Substitutions in a minibinder against a DUF2513 domain-containing protein

Target, a DUF2513 domain-containing protein from Pseudomonadota: MKRNFDLIRKLLFLFEERDRSEVLELPEVDGYLPEIIGYHLRLLYDAGFLRCESVKSSTSDRVIRVLPFELTWEGHEFLDKVRSEGTWNKIKSYSKDKGLSLSFSIVSELAKRLALSALEGV

Starting minibinder: SGGDPENMNRAEEAAELDIKENILLILGDMLAPEDREEATRLYRRMKRAYRKGGPGNKRKFVRYHYQLRDAFRRAKRRAEAREAAEAQQNQ

Predicted starting complex, target first:
């Protein structure tokens, strides 16, 4: 399964909007299959952006499920870098133009470069 | 000119606020706390003027735009001076 940063961004917003730190095992996101959503929840957990309990298989490399309930501090900070549609669209356009695969670190670096460029313009 | 806040339409004003917000969100930890606090206050005033709209609030939007620009310039100079001093200490 490939990393989809549009889905990652949607999931981060979804957990930010929650008023309670109750488990949301499998959120619904229009246009995405449950297996794809579950994979991305695990990616967010592994990155330290989503606080979860996890259920792991002892006989495979497949995470059976994660039990997510809130963003971490780091999850909030990452979301802030991609919160704006303008920033997010510029990051995606740069990735497409350069044939660059996105990662959490590349997205963070591109967001920082966009903000620095804007600051230099003042 | 294209960067002149007096001549921005509503969409351009919203885009300008987005840029300012992203500077604070993405680079805020690089700024001294008092510089970040001042810039955040000016950003909120600029955004409030945008939301209210009308000619009087347009004038406030323009005023806060320039005040925030100057606040960012000061904050940037201080952050650069701190980095230069730290690099010198590590040599």
């Amino acid at each position: 399964m490939k990393r989809n940063f549009d889905l990652i961004r949607k999931l981060l917003f979804l957990f930010e909007e929650r008023d309670r730190s109750e488990v949301l095992e499998l959120p619904e996101v229009d246009g995405y299959l449950p297996e794809i959503i579950g994979y991305h929840l695990r990616l967010l957990y592994d990155a330290g952006f989503l606080r979860c309990e996890s259920v792991k298989s002892s006989t495979s490399d497949r995470v059976i499920r994660v039990l997510p309930f809130e963003l971490t501090w780091e999850g909030h900070e990452f979301l802030d870098k991609v919160r704006s549609e303008g920033t997010w669209n510029k990051i995606k356009s740069y990735s497409k133009d350069k044939g660059l695969s996105l990662s959490f670190s590349i997205v963070s670096e591109l967001a920082k470069r966009l903000a620095l460029s804007a600051l230099e313009g003042v | 000119s294209g960067g002149d806040p007096e001549n921005m339409n509503r969409a351009e004003e919203a885009a300008e606020l987005d840029i300012k917000e992203n500077i604070l969100l993405i680079l805020g930890d690089m700024l001294a706390p008092e510089d970040r606090e001042e810039a955040t206050r000016l950003y909120r005033r600029m955004k409030r003027a945008y939301r209210k709209g009308g000619p009087g609030n347009k004038r406030k939007f323009v005023r806060y735009h320039y005040q925030l620009r100057d606040a960012f310039r000061r904050a940037k100079r201080r952050a650069e001076a701190r980095e230069a001093a730290e690099a010198q200490q590590n040599q």

All structures and binding outcomes described here were predicted by computation, not measured.

Step 1. F72M, in helix 3 of the binder, left predicted binding essentially unchanged. F72 had rested against target L119, but the variant could not be placed reliably on the target, so it was unclear whether methionine did the same. The starting design remained the current lead.

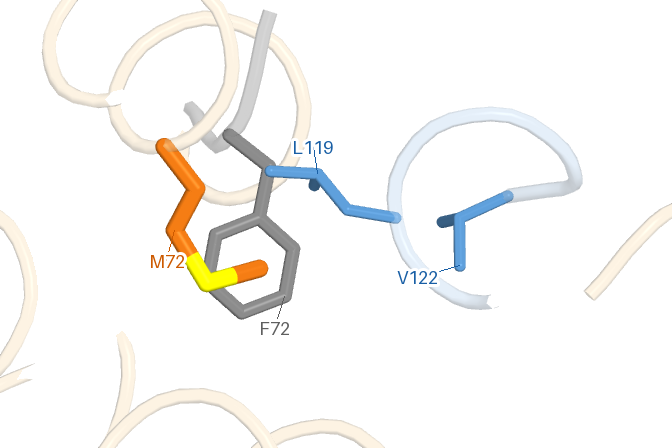
Binder substitution F72M near target L119 and V122, with the old side chain in gray, the new one in orange and target residues in blue. Each close-up shows one of several predicted models, with close polar atoms joined by dashes; a bond that most other predictions lack is treated as absent in the text.

Step 2. I26T+L27Y, in binder helix 1, reduced predicted binding and was dropped. I26 had contacted target K81, A111, K112 and A115, while L27 had met target A115, L116 and L119. The variant had no dependable pose. A small polar threonine and a bulky tyrosine may suit this largely nonpolar surface poorly, although their effects were not separated.

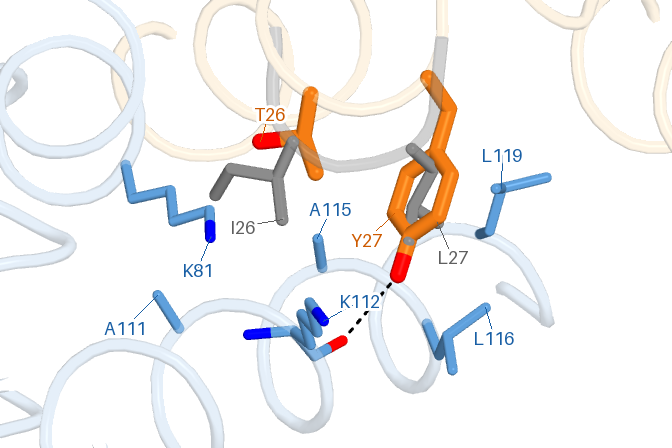
I26T+L27Y with target K81, A111, K112, A115, L116 and L119.

Step 3. R73S, in helix 3, was disfavored by the calculation and was not kept. The arginine had lain against target V122, and the serine variant gave only an uncertain complex. Serine was probably too short to reach the target's C-terminal end.

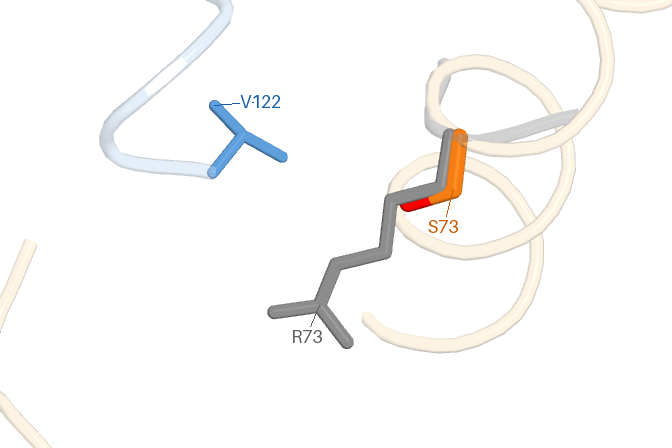
R73S with target V122.

Step 4. With G3V, predicted binding was about the same. Neither residue at this position in the binder's N-terminal loop made a consistent target contact, which fitted the outcome. Glycine was retained.

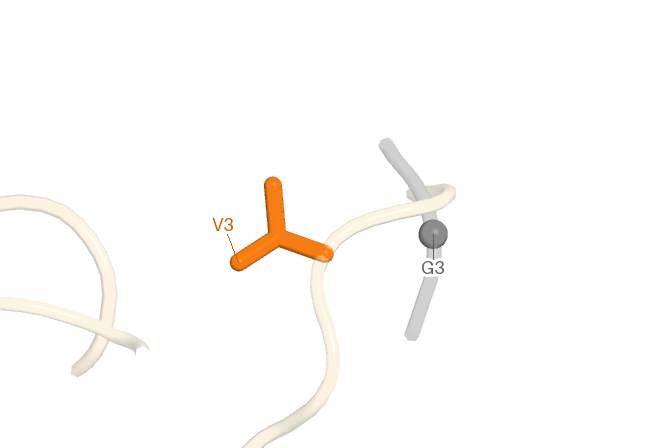
G3V, with no target residue close enough to be shown.

Step 5. D18S, in helix 1, reduced predicted binding and was set aside. D18 had formed a hydrogen bond with S84 in a target loop. Serine can also form hydrogen bonds, but may have lacked the reach or charge useful here; the variant's placement was too uncertain to check this.

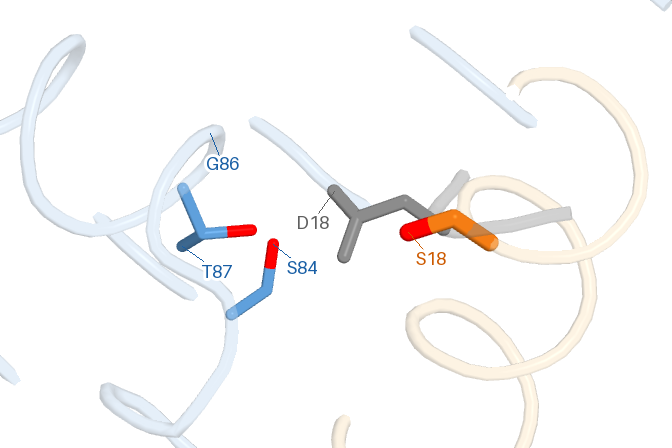
D18S with target S84, G86 and T87.

Step 6. The pair D18N+R73Y was disfavored and went no further. It altered the binder residues that had engaged target S84 and V122, respectively, and no reliable complex emerged. Both replacements removed a charge, as the serines in steps 3 and 5 had, so charge may have mattered, but neither could be singled out.

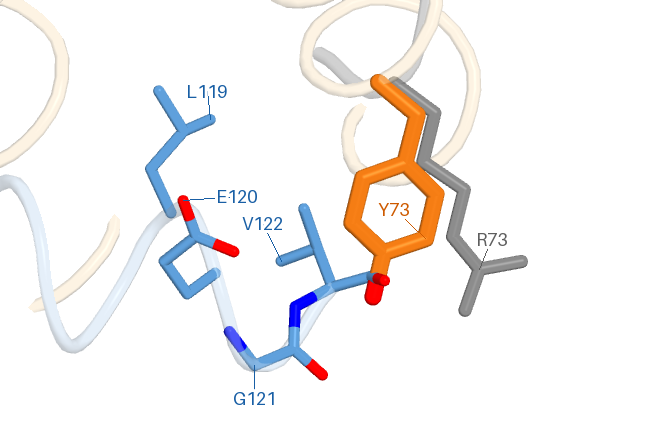
R73Y, with the variant laid onto the earlier design's pose, beside target L119, E120, G121 and V122.

Step 7. After L25R+R69W, predicted binding was reduced, and the starting design stayed the current lead. Binder L25 in helix 1 had leaned on target D80, whereas binder R69 in helix 3 had only grazed target V122. An arginine might have paired with D80, but the model was too uncertain to show new contacts, and either substitution could have caused the loss.

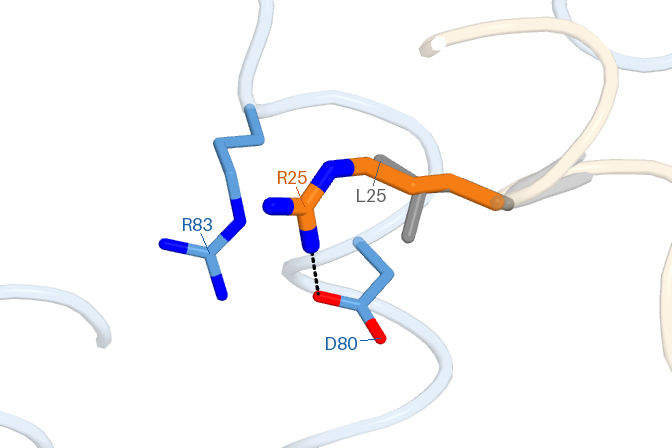
L25R with target D80 and R83.

Step 8. K20L, in helix 1, greatly improved predicted binding. The lysine had scarcely reached target V122, whereas leucine packed against it, plausibly giving the valine a better nonpolar partner. Elsewhere, binder D29 gained a salt bridge with target K81, and binder K76 met target L116. The hydrogen bond from binder N22 to target S84 was lost, as was the packing of binder L27 and R73 against target L119 and V122, respectively. This variant became the current lead.

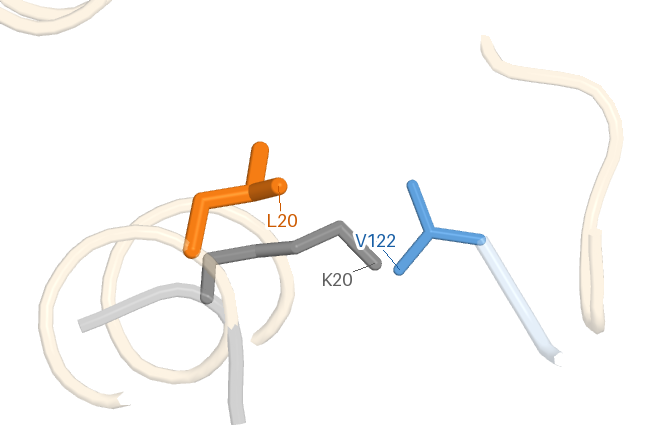
K20L with target V122.

Step 9. E16L+F72M was favored over the current lead and was carried forward with K20L. Binder position 16, in helix 1, only brushed target V122 before and after, and M72 kept the phenylalanine's contact with target L119. The new contacts lay elsewhere: binder H65 settled against target V122, and binder R73 formed a hydrogen bond to the backbone of target E120. A flexible methionine may have let helix 3 seat better, but F72M alone had been neutral in the starting design, so neither substitution could be credited individually.

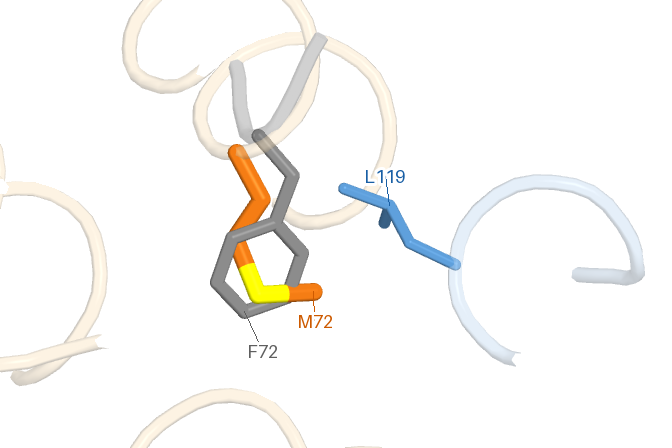
F72M with target L119.

Step 10. G3V, now made in the new lead, left predicted binding unchanged. Unlike glycine, the valine reached target V122, and binder H65 gained a hydrogen bond to that residue's backbone while binder R73 lost one. These shifts apparently brought no net benefit, and the substitution was not adopted.

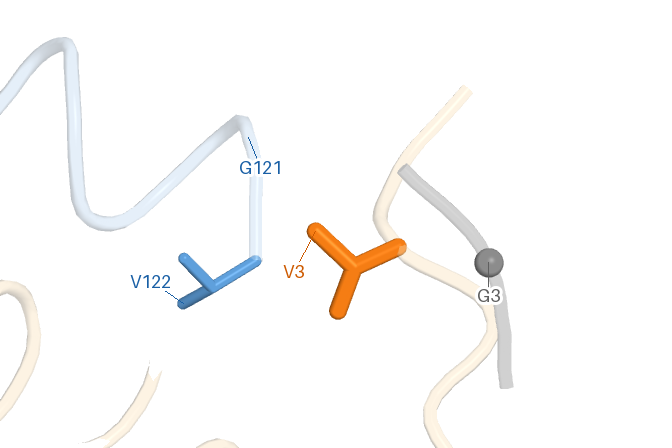
G3V with target G121 and V122.

Step 11. D29S, in helix 1, was neither favored nor disfavored. D29 had formed salt bridges with target K81 and K112 but had also sat near the like-charged target E77, which serine only skimmed. Relief of that repulsion may have offset the lost attraction. The current lead kept D29.

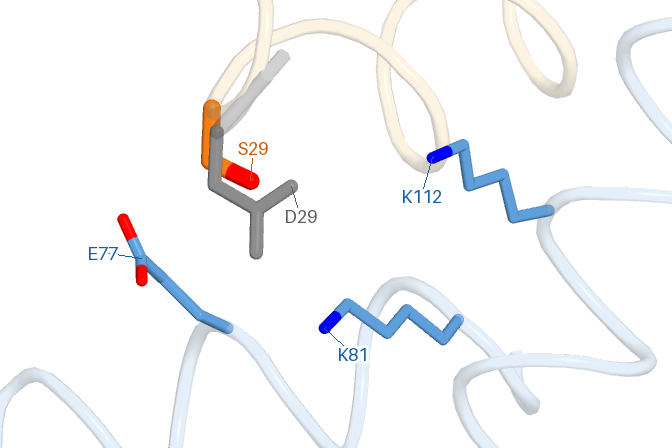
D29S with target E77, K81 and K112.

Step 12. L27D+D29K, in helix 1, sharply reduced predicted binding and was discarded. L27 had packed against target K112, A115 and L116, and D29 had paired with target K81 and K112. No trustworthy pose was obtained. A carboxylate on a nonpolar patch and a lysine facing other lysines were both plausible penalties, though their shares were unknown.

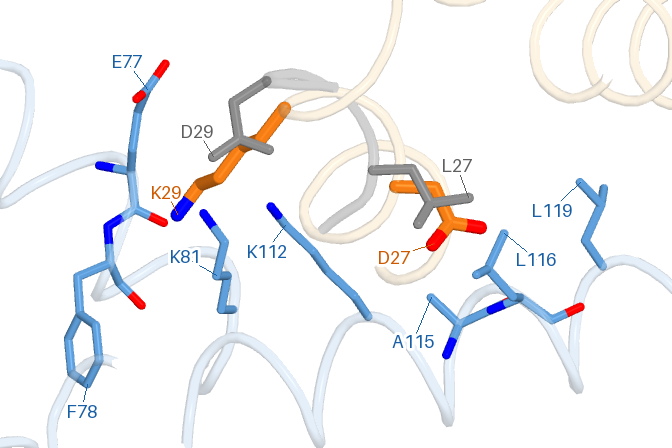
L27D+D29K, with the variant laid onto the earlier design's pose, beside target E77, F78, K81, K112, A115, L116 and L119.

Step 13. For E13L+R69K, predicted binding held level, and the current lead stood. Binder position 13, in helix 1, made no lasting target contact in either form. K69 preserved the arginine's packing against target V122 and added a hydrogen bond to its backbone, suggesting that either long, basic side chain could serve. Binder L16 gained packing against that valine and binder H65 lost it, while binder R73 lost its packing and backbone hydrogen bond with target L119.

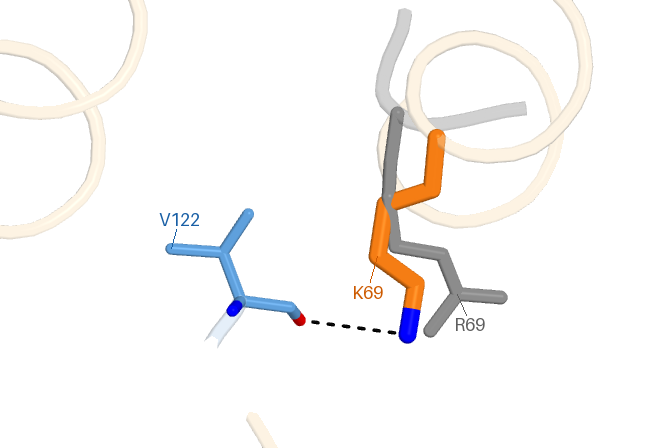
R69K with target V122.

Step 14. K76V, in helix 3, improved predicted binding and was added to the current lead. Lysine had contacted target L116 and L119, whereas valine contacted only L116, so the contacts alone did not explain the gain. A compact nonpolar residue may have avoided the cost of holding a charge beside these leucines.

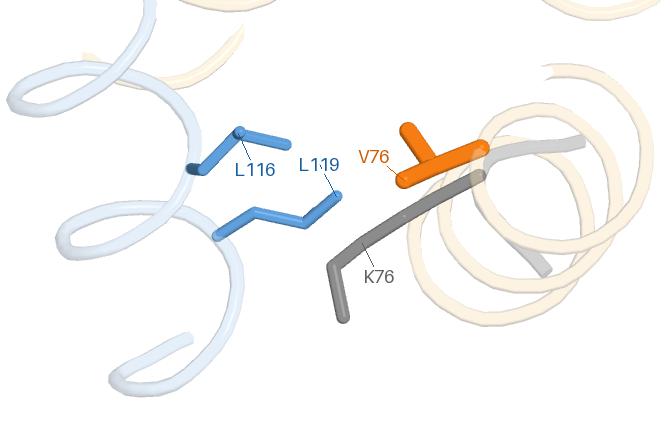
K76V with target L116 and L119.

Step 15. R69E was strongly disfavored by the calculation and was not retained. The arginine had rested on target V122; with glutamate, the binder took a different pose and formed a salt bridge to target R113. Reversing the charge probably destabilized the earlier arrangement, and the new ion pair evidently did not compensate.

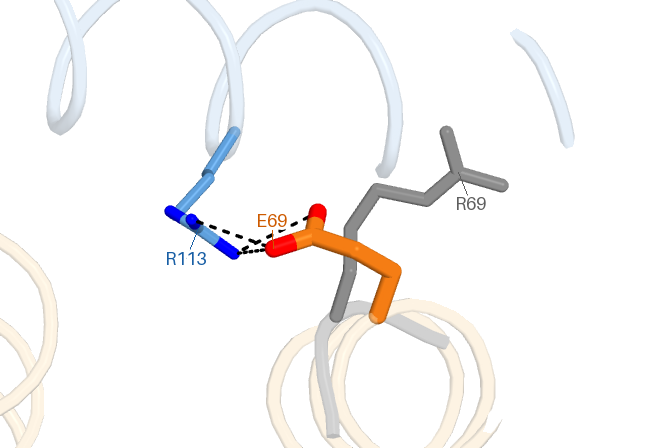
R69E, with the old binder laid onto the new pose, beside target R113.

Step 16. With I26W, in helix 1, predicted binding was greatly reduced, so isoleucine was kept. Tryptophan maintained contact with target K81, A111 and A115, lost K112, and reached L114 and T87, forming a hydrogen bond with the latter. Binder D29 gained contacts with target W73 and E77. However, binder N22 lost its hydrogen bond to target T87, and binder L27 no longer packed against target K112 and L116. The large ring seemed to make its own contacts at the expense of its neighbors' fit.

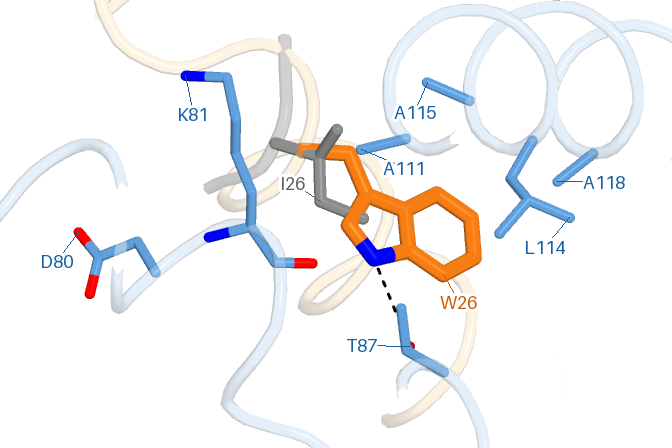
I26W with target D80, K81, T87, A111, L114, A115 and A118.

The best design overall carried E16L+K20L+F72M+K76V. Its predicted binding was greatly improved over the start, and its interface was modelled with confidence.

Final sequence: SGGDPENMNRAEEAALLDILENILLILGDMLAPEDREEATRLYRRMKRAYRKGGPGNKRKFVRYHYQLRDAMRRAVRRAEAREAAEAQQNQ

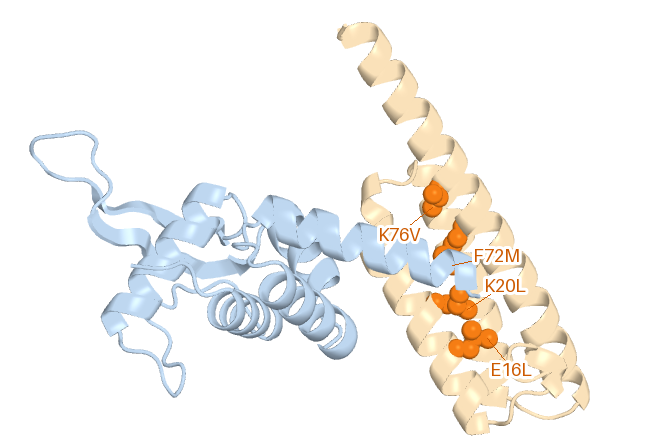
The whole final complex, with the target in pale blue, the binder in pale orange and side chains that differ from the start as orange spheres.

Against this target, the predictions favored nonpolar side chains from binder helices 1 and 3 along the target surface running from A111 to V122. Binder I23, I26 and L27 covered its helical part, with medium-sized aliphatic residues preferred over the alternatives tried at 26 and 27. The clearest gains came from replacing binder lysines with leucine at 20, facing target V122, and valine at 76, facing target L116. Either phenylalanine or methionine at binder position 72 could meet target L119.

Around this patch, the predictions favored long, basic residues at binder positions 69 and 73, near the target's C-terminal backbone, and aspartate at 18, at least in the starting design. Binder N22, L25 and R36 supplied a hydrogen bond to target T87, packing against target D80 and a salt bridge with target E77, respectively, while binder position 29 accepted aspartate or serine. The calculation disfavored tryptophan at binder position 26, glutamate at 69, serine at 18 or 73, and paired substitutions that put polar or charged residues at 25 to 27. Additional contacts did not by themselves improve predicted binding, particularly when they displaced existing packing.